User: The site on this target is awkward: an oily strip of helix, ringed by acidic and basic side chains, running into a loop that offers both greasy side chains and bare backbone. A binder has to bury grease and match charge at the same time. The target is a Hemerythrin-like domain-containing protein from Rhodospirillales, and the binder is a 63-residue minibinder.
Target sequence: MTTPEPKSEAGLAIGAAEIDREHTLQLDLLDRFATQLGAGADQETLAATLDQLVDFTKMHFASEEALMRLYGYERFAAHVAQHEETVERIDALRDACEAGAEDLTAETLAHLRHWLVEHIRYADRAFGRFLVGVRDAGGEGLLPPRFDT
Starting binder sequence: MRRLFERLLRMLPNMPRPDRFKPFRMFRDYVDEILDDKGRDLSDEDKEEIVGDFIILKRYIFQ
Helices 2 and 3 of the binder face the site. What happens with L35Y, in helix 2?

Model: Bear in mind that every structure and every outcome discussed here is a computer prediction, not a laboratory measurement. L35Y is less likely to bind, by the model, so L35 stays. In the parent, L35 lies against the target's R69 and L70. With Y35 the model settles on no placement it trusts, so there are no new contacts to read. A plausible reason is that a larger, more polar ring suits this spot less well than a compact leucine.

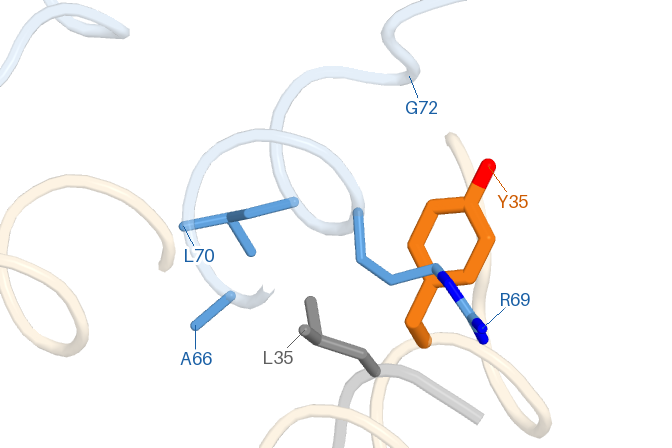
L35Y on the binder, with the old side chain in gray, the new one in orange and the target's R69, L70 and A66 in blue. Dashes in these pictures mark polar contacts in a single prediction; the text follows the consensus of the predictions, so the two can differ.

User: Next is D53N in helix 3, which removes a negative charge but barely alters the size. Does it matter?

Model: Predicted binding is essentially unchanged, and the parent keeps D53. Neither D53 nor N53 holds a lasting contact with the target, which probably explains why the lost charge counts for so little.

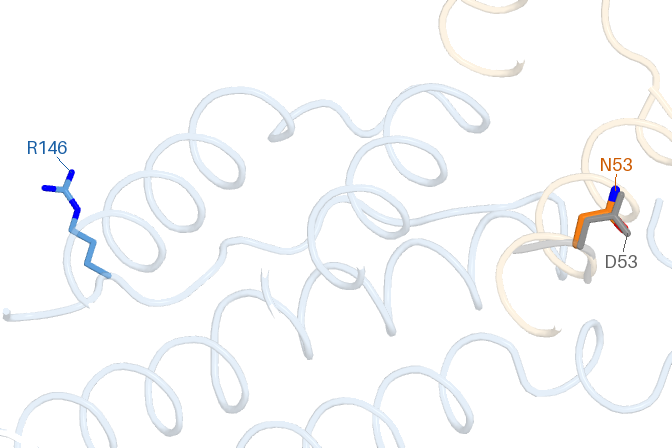
D53N on the binder, shown with the target's R146.

User: Now two substitutions at once: L35G in helix 2 and I55M in helix 3. One strips away a side chain, the other swaps a branched one for a flexible one.

Model: The pair is computed to be unfavorable, and neither is kept. L35 covers the target's R69 and L70, while I55 sits against E18 and F147. The model offers no reliable pose for the double variant, so the blame can't be divided. Glycine has no side chain to cover R69 and L70, which may be part of it.

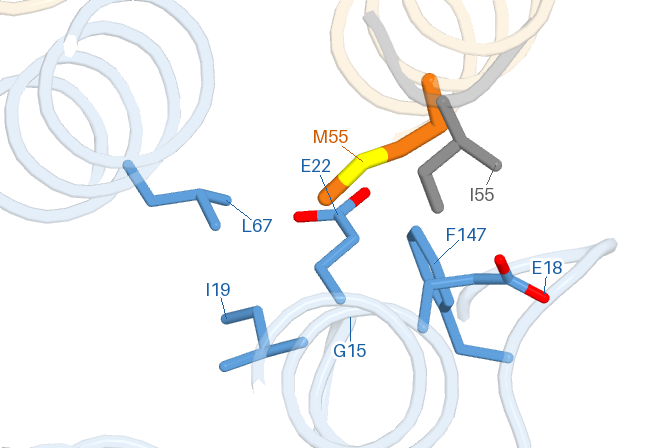
I55M on the binder, laid onto the earlier design's pose, with the target's E18 and F147.

User: What about F24L in helix 2? Both side chains are oily, but the ring is gone.

Model: Predicted affinity is lower, so F24 remains. It rests on the target's M59 and A62. L24 comes without a dependable pose, but leucine is smaller and lacks the flat aromatic face, so it may simply cover less of that patch.

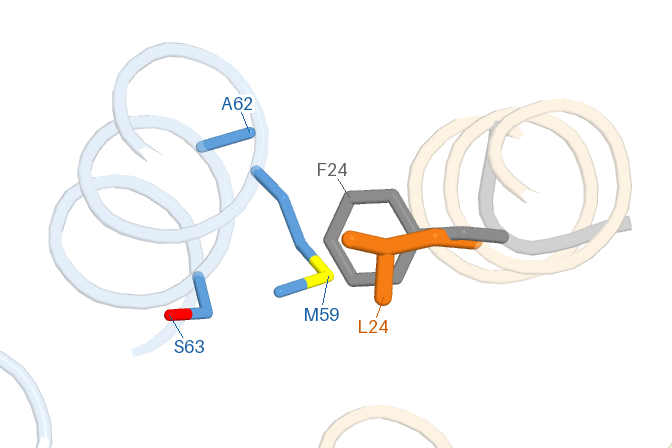
F24L on the binder, laid onto the earlier design's pose, with the target's M59 and A62.

User: The next step joins R25F in helix 2 to D44R at the start of helix 3. One trades charge for an aromatic ring, and the other reverses a charge.

Model: Predicted binding is improved, and both substitutions enter the parent. R25 had no steady contact with the target, whereas F25 packs against M59. D44 touched L142, and R44 instead lies along Y71. The whole pose also shifts, so the gain can't be assigned to either substitution. A greasy ring meeting a greasy methionine is at least a sensible match.

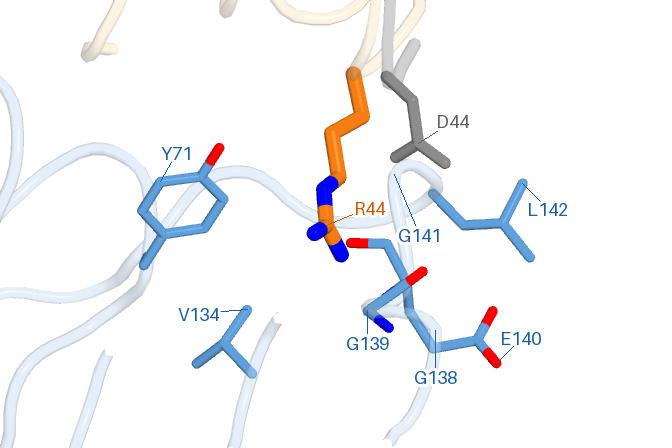
D44R on the binder, with the target's Y71, E140 and L142.

User: From that new parent, E48Q in helix 3 keeps the size and drops the charge. Better or worse?

Model: It is expected to enhance affinity, and Q48 is carried forward. In the shifted pose, E48 packed on the target's L70 and Y71 and hydrogen-bonded to Y71. Q48 turns to the loop, where its side chain hydrogen-bonds to the backbone of G141 and L143 and packs on L142, L143 and P144. V51 and I55 also gain contact with L143, and I56 with F147. A likely reason is that a neutral amide can serve exposed backbone without bringing a negative charge near the target's E140.

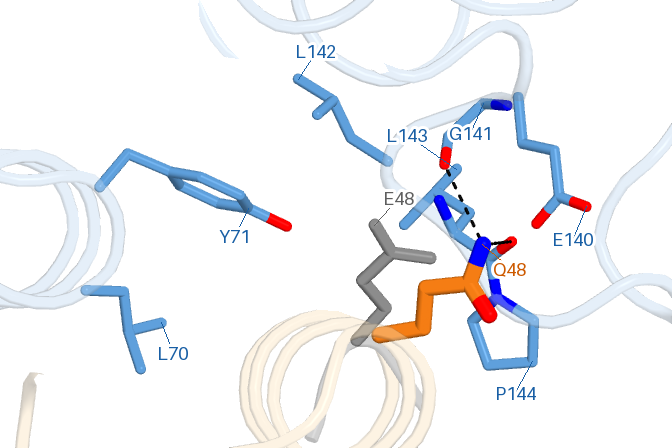
E48Q on the binder, with the target's Y71, G141, L142, L143 and P144.

User: Then F21K in helix 2 comes with F54M in helix 3, so two aromatic rings disappear together.

Model: The pair is computed to be favorable, and both join the parent. F21 packed on the target's D55, F56 and M59; K21 gives up the last two but forms a salt bridge with D55. M54 keeps F54's contact with A66 and adds S63. Some neighbors lose contacts, including F24 with S63. Opposite charges at K21 and D55 offer a reasonable explanation, though this step alone can't separate the two substitutions.

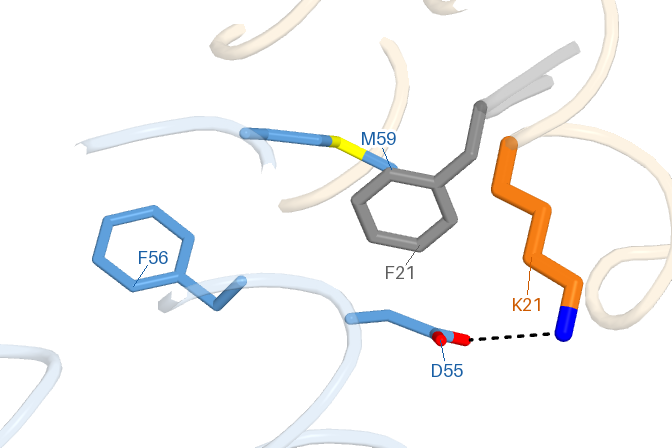
F21K on the binder, with the target's D55, F56 and M59.

User: D32S and K58R look gentler: a small polar residue for an acid in helix 2, and one base for another in helix 3.

Model: Even so, predicted binding is reduced, and the parent keeps D32 and K58. D32 makes a salt bridge with the target's R69, which S32 replaces with hydrogen bonds only. R58 keeps the salt bridge with E22 and adds one with E18, but loses K58's hydrogen bond to S63. Losing the negative charge opposite R69 may be the cost, though the two effects are not isolated.

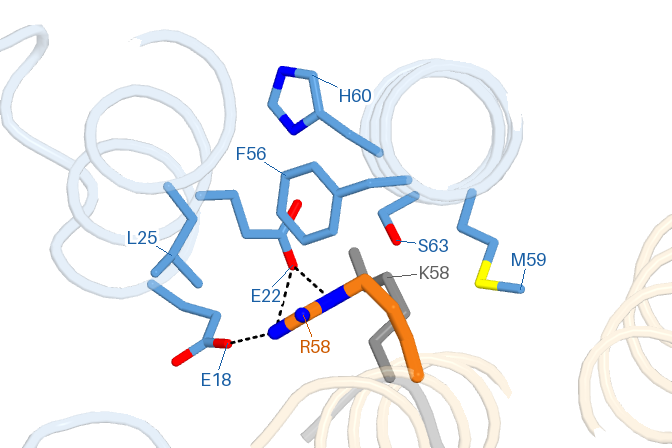
K58R on the binder, with the target's E18, E22, M59 and S63.

User: Back to position 35, this time with L35W on its own. Could a big oily ring system cover more?

Model: By the model it is much less likely to bind, and L35 stays. W35 still packs on the target's R69 and L70, just as leucine does. Around it, however, R44 loses a salt bridge with E140, and K47 loses its contact with Y71 and its hydrogen bond to the backbone of L70. Tryptophan's bulk may be disturbing its neighbors.

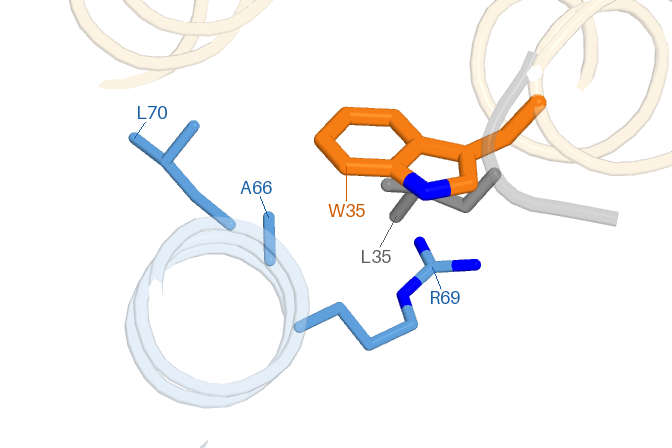
L35W on the binder, with the target's R69, L70 and A66.

User: I50F in helix 3 also adds bulk and an aromatic ring. Does it fare any differently?

Model: Predicted affinity is lower here too, so I50 is retained. Isoleucine and phenylalanine both pack on the target's L70. Nearby, V51 gains L67 while M54 loses S63. These contacts don't clearly account for the result; the larger ring may fit less comfortably.

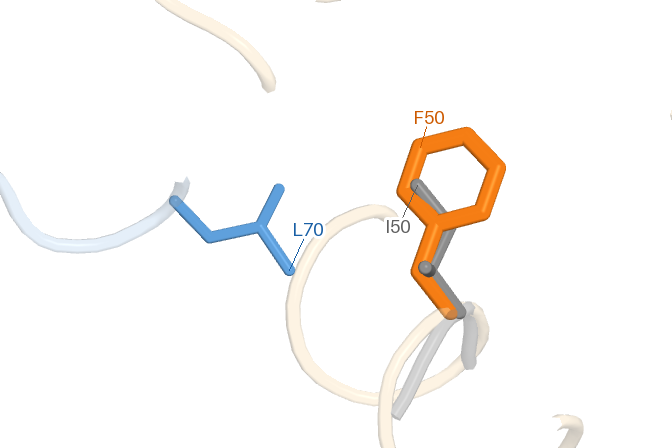
I50F on the binder, with the target's L70.

User: Now Q48Y is paired with F62R, near the end of helix 3. That puts a ring at 48 and a positive charge at 62.

Model: The combination is computed to be unfavorable, and neither is adopted. Y48 preserves the hydrogen bond to the backbone of the target's G141 but exchanges P144 for G141 as a packing partner. R62 gains a salt bridge with E18 and gives up D55 and M59. A charged side chain may be a poor substitute for an oily one beside M59, but the pairing hides which change matters more.

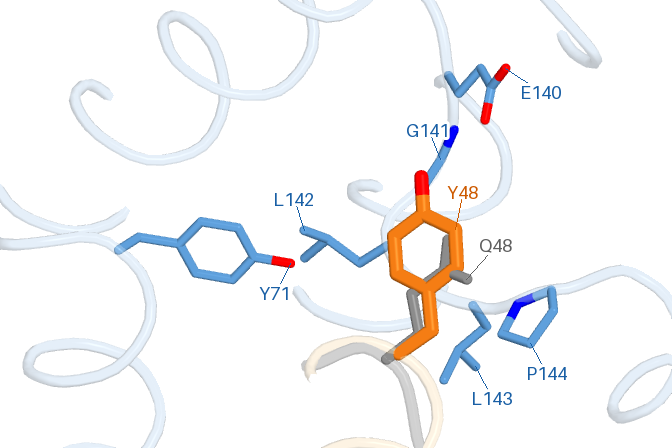
Q48Y on the binder, with the target's G141, L142, L143 and P144.

User: R44D returns position 44 to its starting residue, now in a different parent. What does the model say?

Model: It is expected to reduce affinity, so R44 is kept. In this parent R44 hydrogen-bonds to the backbone of the target's G138 and forms a salt bridge with E140. D44 makes only slight contact with Y71 and E140. The simplest reading is charge: arginine attracts E140, while aspartate repels it.

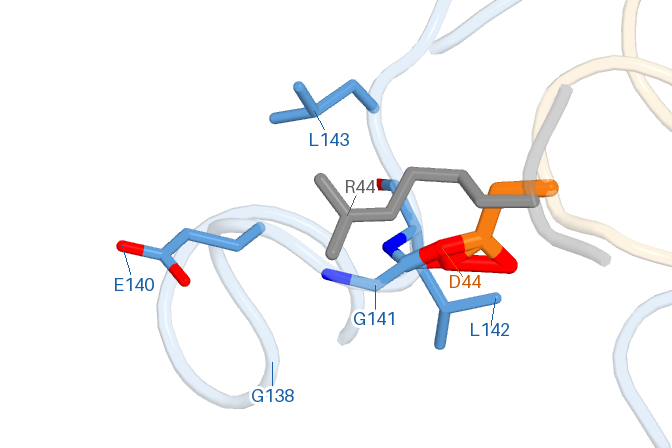
R44D on the binder, with the target's G138 and E140.

User: F62M replaces the ring at position 62 with a slimmer, flexible side chain. Does the oily patch miss the ring?

Model: Apparently not: predicted binding is improved, and M62 enters the parent. F62 touched the target's D55, F56 and M59, and M62 keeps the latter two. R44's salt bridge with E140 also drops out. Since contacts are lost rather than gained, they don't explain the improvement.

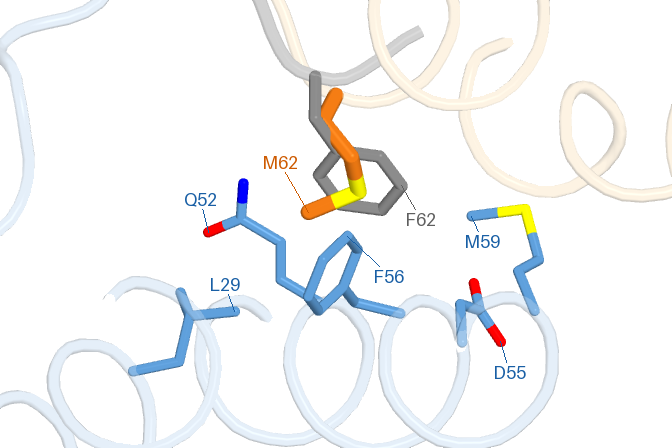
F62M on the binder, with the target's D55, F56 and M59.

User: With M62 in place, D36Y in helix 2 is joined by L42I in the loop before helix 3. What follows?

Model: Predicted affinity is much lower, and both substitutions are dropped. D36 forms a salt bridge with the target's R69; Y36 only packs against it. L42 made slight contact with L70, and I42 makes none that lasts. K47 also loses Y71 and its hydrogen bond to the backbone of L70. Losing D36's negative charge beside R69 is a likely contributor, but the pair leaves some doubt.

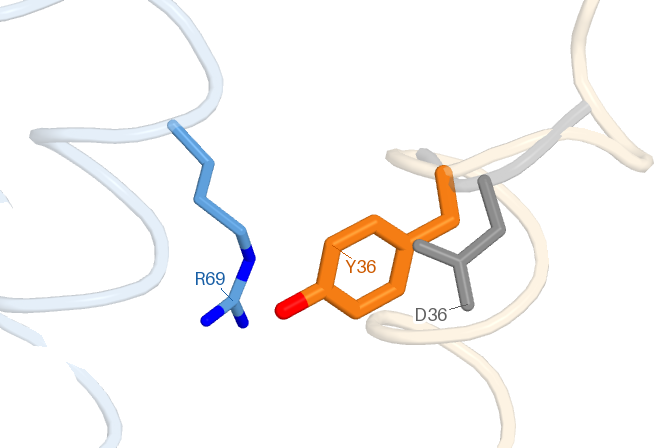
D36Y on the binder, with the target's R69.

User: Q48E plus M62F puts earlier residues back at both positions. Is the parent sensitive to that?

Model: Strongly, by the model: predicted binding is greatly reduced, and Q48 and M62 stay. E48 has no steady contact with the target, so the hydrogen bond to the backbone of G141 and the packing on L142, L143 and P144 all go. F62 holds F56 but trades M59 for Q52. The restored negative charge may sit badly near E140, though the two reversals can't be weighed separately.

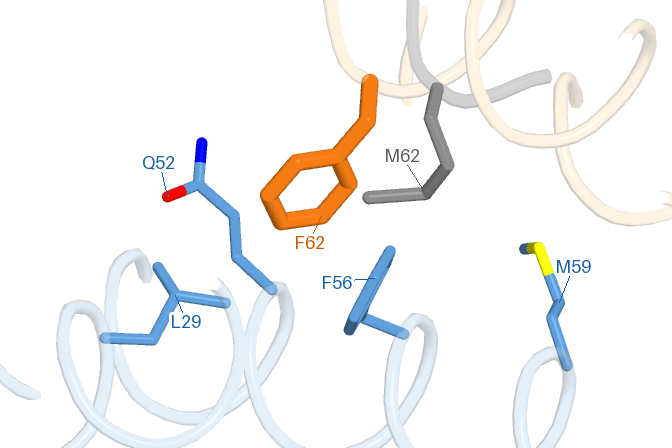
M62F on the binder, with the target's Q52, F56 and M59.

User: L35F and R59E come next. One brings an aromatic ring to helix 2, and the other flips a charge in helix 3.

Model: The double variant is computed to be highly unfavorable, so L35 and R59 remain. R59 forms a salt bridge with the target's E18 and packs on F147, despite having R21 close by. E59 instead sets one negative charge near another, at E18. F35 keeps R69 but loses L70. Repulsion at E18 is a plausible cause, with an unknown share due to F35.

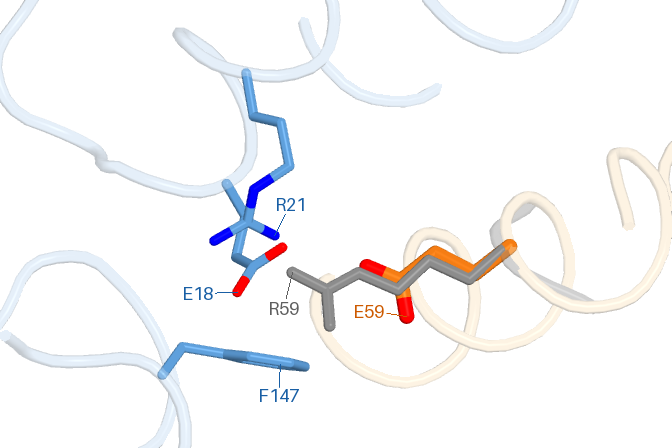
R59E on the binder, with the target's E18, R21 and F147.

User: D32W stands alone and swaps an acid for the largest oily side chain. Can packing make up for charge?

Model: Not in this prediction: the variant is less likely to bind, and D32 stays. W32 packs on the target's A62, E65 and A66, but the salt bridge with R69 disappears. K47 loses its contacts with L70's backbone and Y71 as well. The new packing seems not to repay the lost charge pairing.

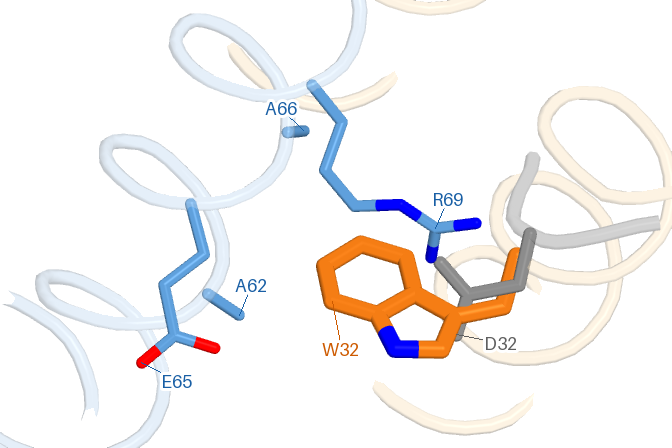
D32W on the binder, with the target's A62, E65, A66 and R69.

User: What of K21M in helix 2 with D53S in helix 3?

Model: Predicted binding is reduced, and neither is carried forward. M21 packs on the target's D55 and M59, but cannot keep K21's salt bridge with D55. Position 53 has no steady contact before or after, so the lost charge at 21 is the likelier cause, though not a proven one.

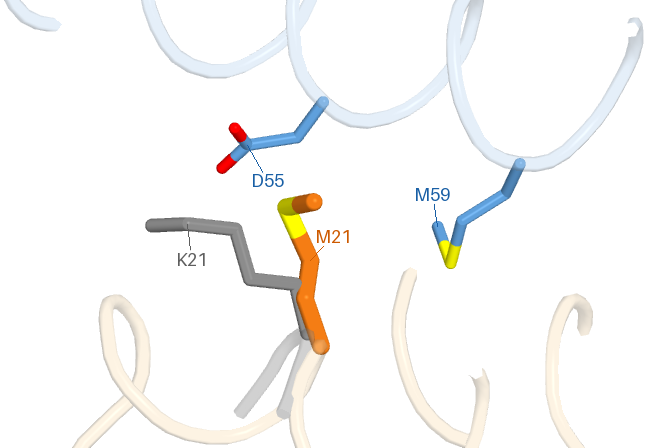
K21M on the binder, with the target's D55 and M59.

User: And Q48F with G52M, both in helix 3, adding oily bulk next to the loop?

Model: Together they are expected to reduce affinity sharply, and the parent stands. F48 retains only P144, losing L142, L143 and the hydrogen bond to the backbone of G141. M52 packs on F147, where G52 made only slight contact with P144 and F147. Phenylalanine can't replace the amide's hydrogen bonding, which may explain part of the drop.

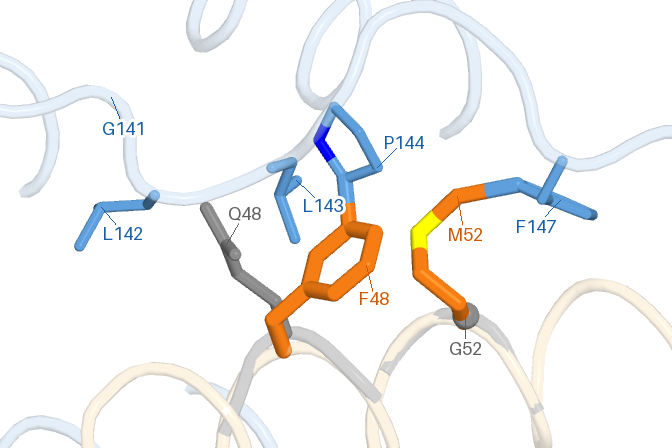
Q48F and G52M on the binder, with the target's G141, L142, P144 and F147.

User: So which design comes out on top, and how does it compare with the start?

Model: The best is the parent reached with F62M. It differs from the start by F21K, R25F, D44R, E48Q, F54M and F62M, and its predicted binding is far better, with a confidently modelled interface. Whether it truly binds is unknown.
Final binder sequence: MRRLFERLLRMLPNMPRPDRKKPFFMFRDYVDEILDDKGRDLSREDKQEIVGDMIILKRYIMQ

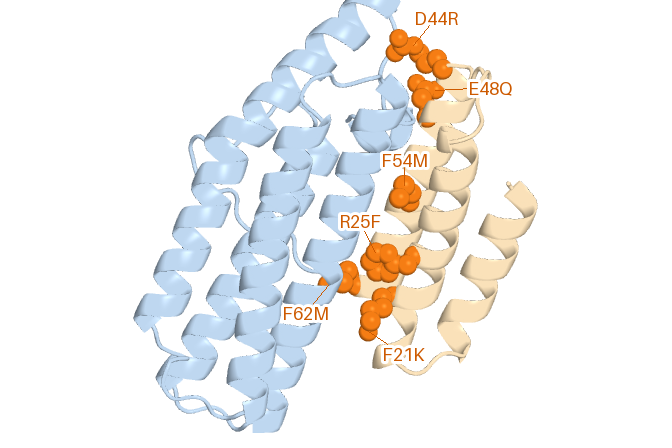
The whole final complex, with the target in pale blue, the binder in pale orange and the side chains that differ from the start as orange spheres.

User: What, then, does this target want from a binder?

Model: The predictions favor oily contacts framed by matched charges. In helix 2, they favor phenylalanine at 24 against M59 and A62, and leucine at 35 against R69 and L70; glycine and all three larger aromatics at 35 do worse, though glycine and phenylalanine were tried only in pairs. Acids suit 32 and 36, facing R69, with the evidence at 36 coming from a pair. Lysine at 21 suits D55, again judged only from pairs.

In helix 3, arginine at 44 is favored over aspartate near E140. Glutamine at 48 suits the loop, where it can reach backbone and pack on L142, L143 and P144; glutamate does worse there, and tyrosine and phenylalanine also fail to help in their pairs. Isoleucine at 50 is preferred to phenylalanine, and methionine at 62 to phenylalanine, for reasons the contacts leave open. Basic residues at 58 and 59 match E22 and E18, although the evidence is thin: 58 was only changed to another base, 59 only to an acid, and each in a pair.

What to avoid, by these predictions, is negative charge facing E18 or E140, giving up the acids that face R69, and assuming that a bigger ring will improve predicted binding. Position 53, which touches nothing steadily, tolerates asparagine and offers little to gain.